# Mutating a minibinder against archaeal Gar1

The target is Gar1, a protein of the H/ACA RNA-protein complex, from an unclassified member of Candidatus Bathyarchaeota. The sequence used may represent just one domain.

Target sequence: MVQFSKNPQKRLNKALRVNIRFCEGRRVLNRIGCVLHVSNTKNMILKAENIPRIGDQVANEKLKLVGTVFDVFGPTSSPYVAVKPNIQSPEQLVNHVLYAVPSKSGRRQRRKR

Starting binder, a helical miniprotein of 94 residues: GPSPLERFRRAIENPDVPVSLFSAAAFVAEVRRRLRSSPELRREHRRLRREGLLEAFDTLLAAMSAGGLRPELFRPSPRTREGFARLFRVLERQ

Predicted structure:
Amino acid sequence: MVQFSKNPQKRLNKALRVNIRFCEGRRVLNRIGCVLHVSNTKNMILKAENIPRIGDQVANEKLKLVGTVFDVFGPTSSPYVAVKPNIQSPEQLVNHVLYAVPSKSGRRQRRKR
Amino acid sequence: GPSPLERFRRAIENPDVPVSLFSAAAFVAEVRRRLRSSPELRREHRRLRREGLLEAFDTLLAAMSAGGLRPELFRPSPRTREGFARLFRVLERQ
Repeated sequence: MVQFSKNPQKRLNKALRVNIRFCEGRRVLNRIGCVLHVSNTKNMILKAENIPRIGDQVANEKLKLVGTVFDVFGPTSSPYVAVKPNIQSPEQLVNHVLYAVPSKSGRRQRRKR
Repeated sequence: GPSPLERFRRAIENPDVPVSLFSAAAFVAEVRRRLRSSPELRREHRRLRREGLLEAFDTLLAAMSAGGLRPELFRPSPRTREGFARLFRVLERQ
């Protein structure tokens, strides 16, 4: 058994896996909320409608990965979320909705408690 | 009862204790005011920005400028707590 790793193919497979899992209905993306603005550190700042976990991958409305949850802080009822972008122009996402992708490390079969 | 800065100190010392948004905002406003006159505070502030520890600081400043703060409870994240604690320590020396 021989394994080879190619970086460009891994990036394409990552994006396709998010779309495939959403279409199959096995994972439900968690709506975080709308981007309010971009911070001085270039992170996207949202007011959470649903609270994500730090480290969650983040997708836009077209299900494309756009960053990672960097921090969750502020009001206990509706905290702010800072998302570290992996795109060049995060300002384009202001007023758009972002979604958290469930973490693989935290996913368990529902048949077991 | 305790002042906004006193309530903020409690939240920094105990990560499970929420604090009013106004207490956190008061601390941030005081730091911003002191940045003008304290080279040591400016130096620590630059370090914290490079470490990604100022997101709550910047967010509170933006919210105060927009006039939209509400009487809500505020819970610092570990990063927020570290950043605020380091800034608070420099302020105490002033």

The site on Gar1 combines strand residues, including Ser39, Asn43, Phe70 to Phe73, Tyr80 and Ala82, with loops that carry Asn40, Thr41 and Gly74 to Pro79. The starting binder meets it with helix 4, the loop that follows, and the beginning of helix 5.

All structures and changes in binding described here come from calculation, and none has been measured. Each design is made from the running best and compared with it.

## E55M

E55M is predicted to weaken binding greatly. Binder Glu55, in helix 4, hydrogen bonds to the target's Ser39 and Asn43 and lies against Phe73 and Ala82. Methionine has similar reach but no carboxylate, and the variant cannot be placed reliably on Gar1. The polar tip probably matters here, so Glu55 stays.

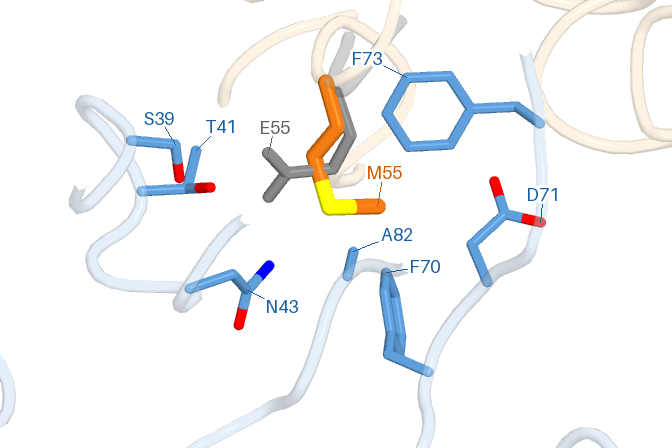
E55M near target Ser39, Asn43, Phe73 and Ala82, with the old side chain gray, the new one orange and target residues blue. The close-ups each come from a single predicted structure, whose polar contacts are dashed; the text goes by what most predictions agree on, which may be fewer bonds.

## E55G + R75H

The calculation strongly disfavors E55G + R75H. Glycine removes the side chain that bonds to target Ser39 and Asn43, and it tends to destabilize helices. Histidine replaces a binder loop arginine whose backbone pairs with target Gly74. No dependable binding mode emerges. Losing Glu55 could be enough, given the methionine result, but the two effects are not separated.

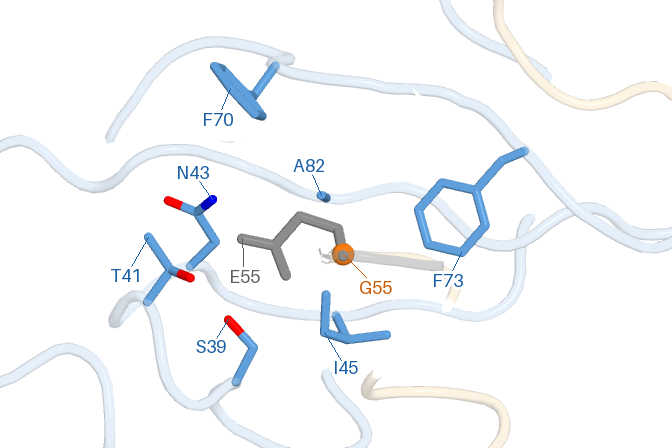
E55G laid onto the earlier design's pose, near target Ser39, Asn43 and Phe73.

## A56L

With A56L, predicted binding is reduced. Binder Ala56 rests its methyl group on target Phe73 from helix 4. Leucine would normally suit an aromatic neighbor, yet the placement of the binder becomes uncertain. The likely explanation is that the helix sits too close to the ring to admit a larger side chain.

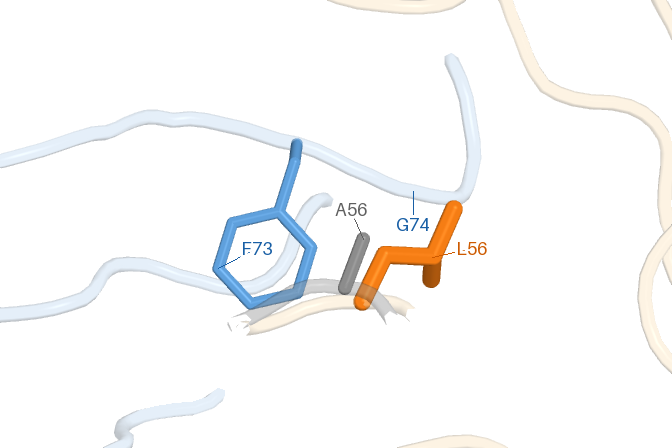
A56L beside target Phe73 and Gly74.

## A63L

A63L is predicted to strengthen binding. Farther along helix 4, binder Ala63 only grazes target Tyr80, whereas leucine reaches the ring and settles against it. The same substitution that is disfavored at position 56 appears to have a gap to fill here. This design becomes the running best.

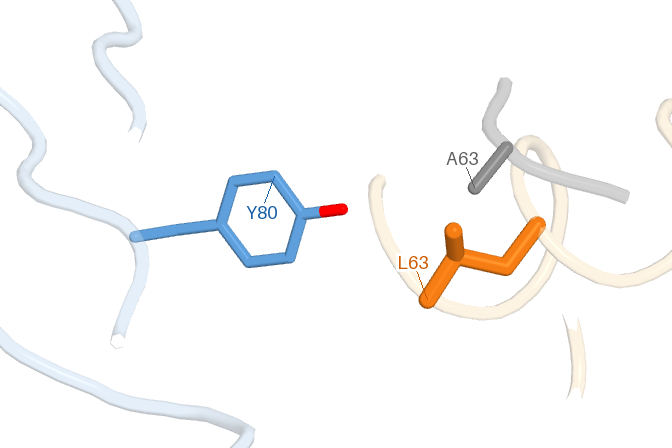
A63L beside target Tyr80.

## L21E

Predicted binding falls sharply with L21E. Binder Leu21, in helix 2, has no consistent contact with Gar1 in the running best, so no lost interface contact explains why the glutamate variant lacks a reliable pose. A charge here may disturb the binder's own hydrophobic packing. Leu21 is kept.

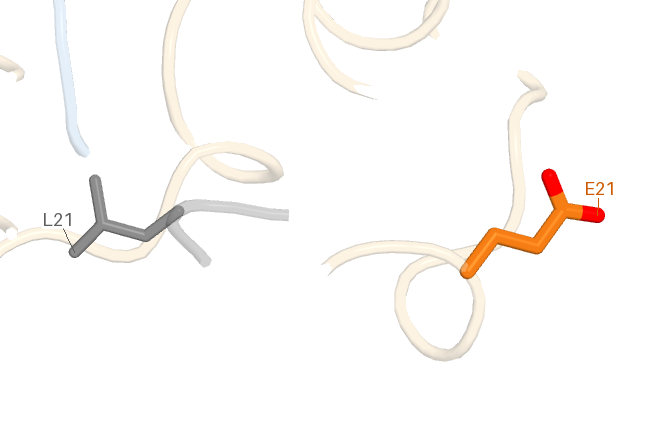
L21E laid onto the earlier design's pose, with no target residue close enough to draw.

## G52N + L63K

G52N + L63K is heavily disfavored by the calculation. Binder Gly52, in the loop before helix 4, only brushes target Phe70, while binder Leu63 leans on target Tyr80. With asparagine and lysine in their places, the complex is poorly defined. Lysine puts a charge at a hydrophobic contact, and asparagine may crowd the turn. Either or both could be responsible.

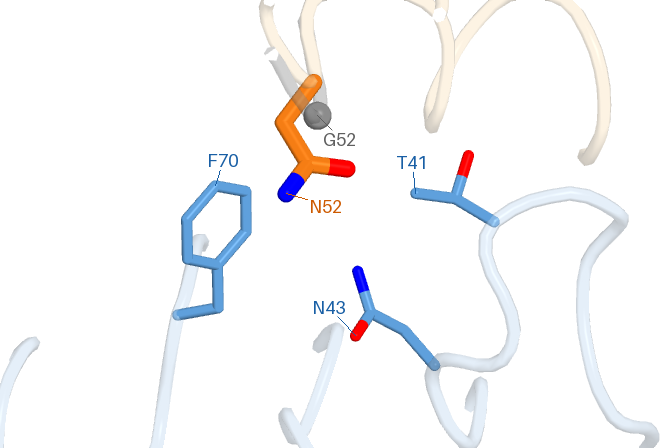
G52N near target Thr41, Asn43 and Phe70.

## R49F

R49F is predicted to weaken binding. From helix 3, binder Arg49 makes only glancing contact with target Asn40 and Thr41. Phenylalanine presses against both, and binder Glu55 gains a hydrogen bond to Thr41. These added contacts do not explain the loss, though an aromatic ring may be a poor partner for this polar loop.

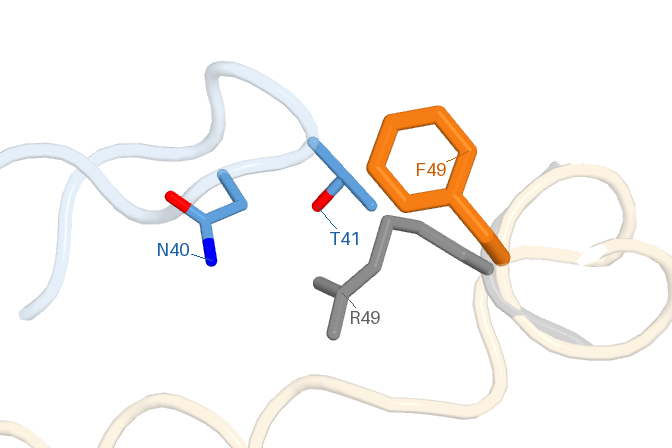
R49F beside target Asn40 and Thr41.

## T80I

The calculation disfavors T80I. Binder Thr80, in helix 5, lies at the edge of contact with target Asp71 and Phe73. Isoleucine makes firmer contact with Phe73 but gives up a hydroxyl near the aspartate. That polar group may be worth more than the extra hydrophobic surface, and threonine is retained.

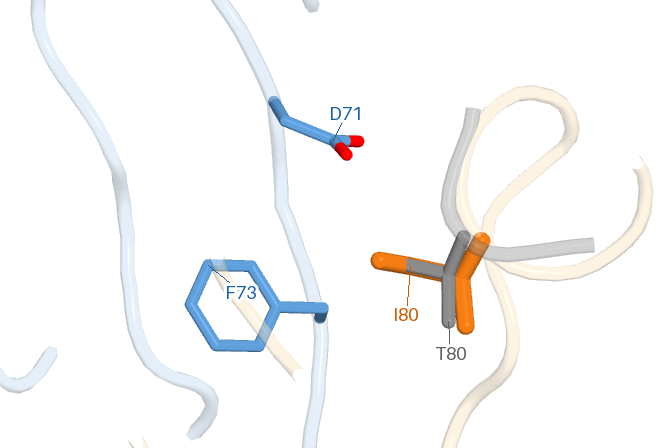
T80I near target Asp71 and Phe73.

## G52W + A56I

A large drop in predicted binding follows G52W + A56I. Both mutations put bulk where the binder has very little: Gly52 skims target Phe70, and Ala56 sits on target Phe73. The variant has no trustworthy docked arrangement. Crowding at position 56 would agree with A56L, but the tryptophan could contribute as well.

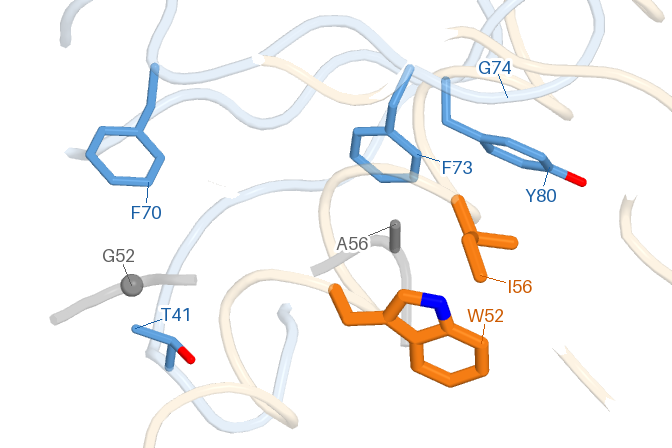
G52W + A56I laid onto the earlier design's pose, near target Phe70 and Phe73.

## R49T + R75I

Predicted binding improves with R49T + R75I. Binder Thr49 stays as marginal to target Asn40 and Thr41 as the arginine was. In the binder loop, Ile75 preserves the backbone hydrogen bond to target Gly74 and adds side-chain contacts with target Phe73, Thr76 and Pro79. A branched hydrophobic residue plausibly suits this surface, although neither mutation is tested alone.

The surroundings shift too. Binder Leu21 and Leu63 now meet target Pro75, while binder Glu55 gains a hydrogen bond to target Thr41 and loses its packing against Asn43. Both mutations enter the running best.

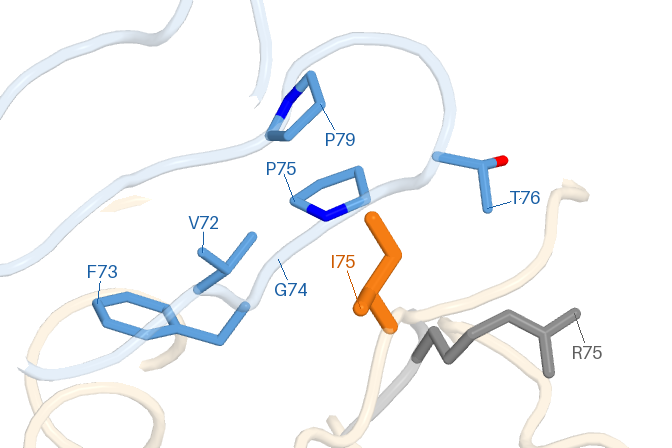
R75I among target Val72, Phe73, Gly74, Pro75, Thr76 and Pro79.

## L63A

L63A, a return to the starting residue, is predicted to weaken binding. In the running best, binder Leu63 lies against target Pro75, and alanine is too short to maintain any contact with Gar1. Binder Glu72 also loses a hydrogen bond to the backbone of target Thr76. Leucine is thus favored over alanine in two different backgrounds, and it stays.

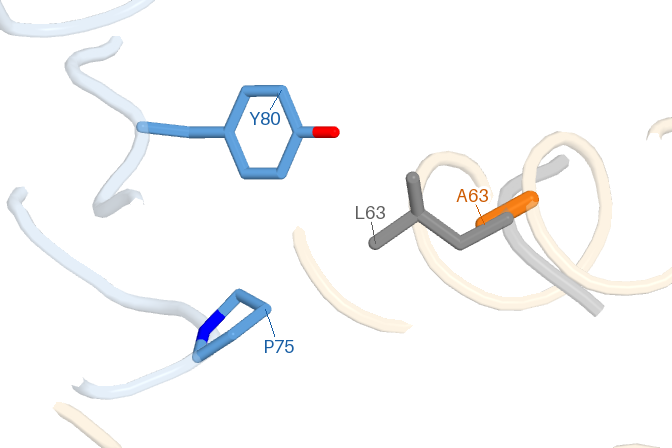
L63A near target Pro75 and Tyr80.

## A56Q

A56Q is strongly disfavored by the calculation. It replaces the binder's small contact with target Phe73 with a long polar side chain, and the position of the binder is again unresolved. Since hydrophobic and polar replacements both fare poorly, size is the simplest common explanation, with polarity perhaps adding to the penalty.

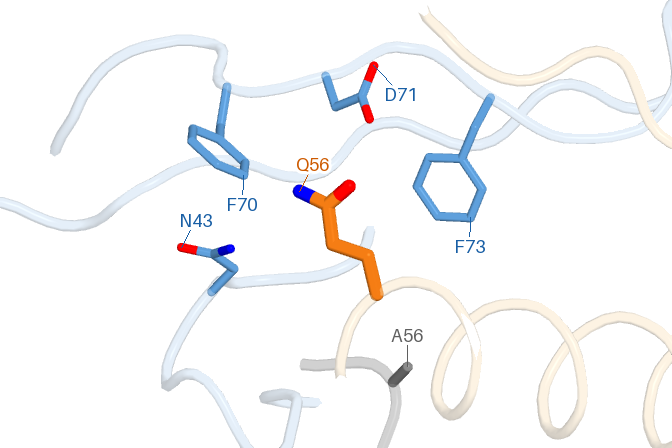
A56Q near target Asn43, Phe70, Asp71 and Phe73.

## T59V

The calculation favors T59V. Binder Thr59, in helix 4, sits against target Phe73 and Tyr80, and valine keeps both partners. The two side chains have nearly the same shape, with a methyl replacing the hydroxyl. The gain probably comes from no longer burying a polar group against aromatic rings. Val59 joins the running best.

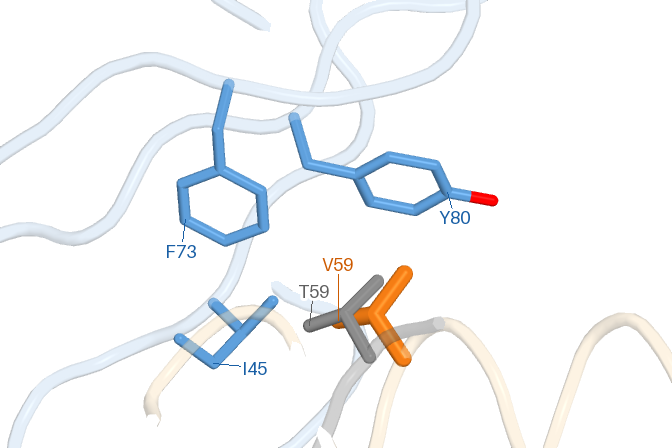
T59V near target Ile45, Phe73 and Tyr80.

## F74Y

Predicted binding is much reduced by F74Y. Binder Phe74, in the loop after helix 4, covers target Gly74 and Pro75, and tyrosine does the same. New contacts even appear: binder Glu55 with target Ile45, binder Leu63 with target Tyr80, and a hydrogen bond from binder Thr80 to target Asp71. None of this accounts for the drop. The added hydroxyl may be buried without a partner.

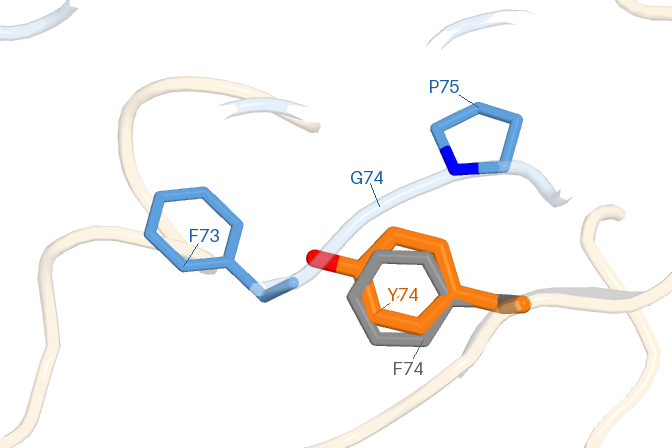
F74Y near target Phe73, Gly74 and Pro75, with the old binder laid onto the new pose.

## R79H

R79H is predicted to weaken binding substantially. Binder Arg79, in helix 5, hydrogen bonds to the backbone of target Phe70 and lies along Phe70 and Asp71. Histidine retains these contacts. In addition, binder Ile75 gains contact with target Phe73 and Pro79, and the backbone of binder Leu73 gains a hydrogen bond to target Thr76.

The contacts alone leave the result unexplained. Histidine is shorter and mostly neutral, so it may forfeit arginine's attraction to the negative charge of target Asp71.

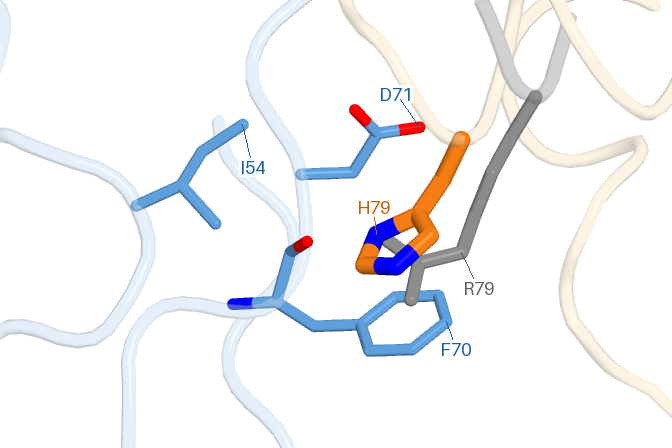
R79H near target Ile54, Phe70 and Asp71.

## R50S + L63R

The calculation gives R50S + L63R much weaker binding. Binder Arg50, in helix 3, has only a fringe contact with target Thr41, while binder Leu63 rests on target Pro75. The variant finds no well-defined position on Gar1. As with lysine, a positive charge at position 63 is a plausible cause, but both charged replacements come with a second mutation that may share the blame.

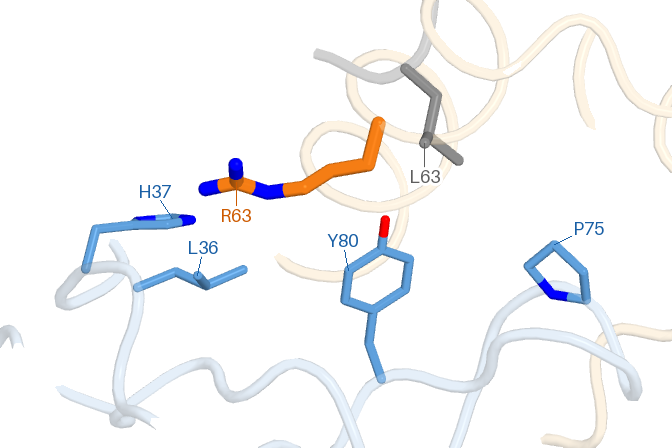
L63R near target Leu36, His37, Pro75 and Tyr80.

## P76A

P76A is favored by the calculation. Neither proline nor alanine at this binder loop position touches Gar1 consistently. Nearby, binder Ile75 gains contact with target Val72 and Phe73, and the backbone of binder Leu73 adds a hydrogen bond to target Thr76.

Removing the proline ring may let the loop settle more closely on the target. Similar contacts appear with R79H, however, so they are not a sufficient explanation by themselves. Ala76 is carried into the running best.

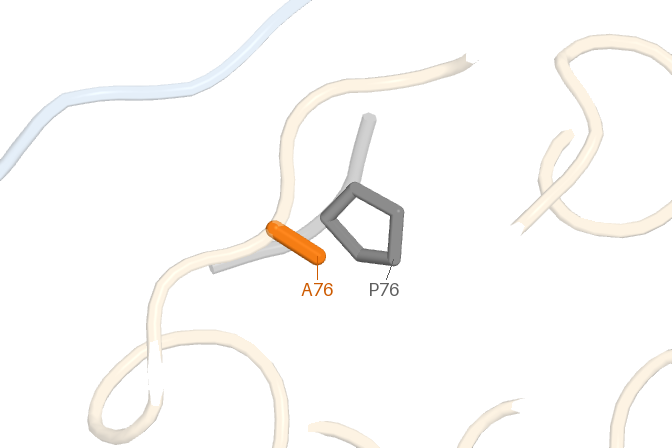
P76A, with no target residue close enough to draw.

## L21F

With L21F, predicted binding is far weaker. Binder Leu21 touches target Pro75 in the running best, and phenylalanine loses that contact despite being larger. The rigid ring may fit poorly among the binder's own side chains. Together with L21E, this suggests that both shape and hydrophobicity matter here, and leucine is kept.

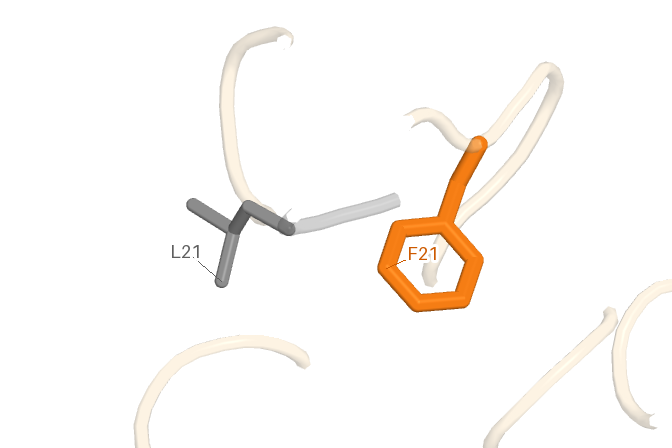
L21F with the old binder laid onto the new pose and no target residue close enough to draw.

## The resulting design

The best design overall carries R49T + T59V + A63L + R75I + P76A. It is predicted to bind far better than the starting binder, and its interface is modelled with confidence.

Final sequence: GPSPLERFRRAIENPDVPVSLFSAAAFVAEVRRRLRSSPELRREHRRLTREGLLEAFDVLLALMSAGGLRPELFIASPRTREGFARLFRVLERQ

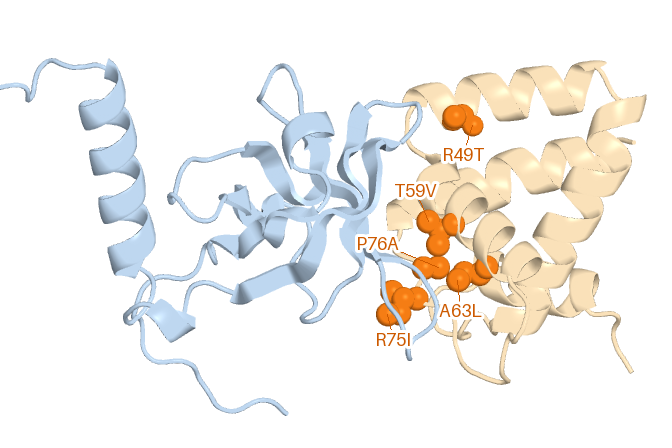
The whole final complex, with the target pale blue, the binder pale orange and the side chains that differ from the start as orange spheres.

## What Gar1 wants from a binder

The predictions favor a closely fitted hydrophobic surface over target Phe73, Tyr80 and Pro75. On binder helix 4, that means a small alanine at 56, valine in preference to threonine at 59, and a leucine at 63 long enough to reach the proline and tyrosine. Binder Leu21 also meets target Pro75.

Along the target's Gly74 to Pro79 loop, the favored binder pairs its backbone with Gly74 and Thr76 through positions 75 and 73, respectively. It has phenylalanine at 74, alanine at 76, and isoleucine at 75, the last supported only in combination with R49T. Binder Arg70 and Glu72 add hydrogen bonds to this loop in the final model, though neither is tested by mutation.

Polar anchors flank the hydrophobic patch. The calculation prefers glutamate at binder position 55, bonded to target Ser39, Thr41 and Asn43. It also prefers arginine at 79, bonded to the backbone of target Phe70 and lying beside Asp71. Binder Ser77 and Thr80 both hydrogen bond to that aspartate in the final model.

The predictions argue against losing the Glu55 carboxylate, replacing Arg79 with histidine, enlarging Ala56, adding a hydroxyl to Phe74, or putting an acidic or aromatic residue at 21. With less certainty, they also argue against positive charge at 63. Extra contact is not enough by itself: R49F and T80I both touch more of Gar1, and both reduce predicted binding.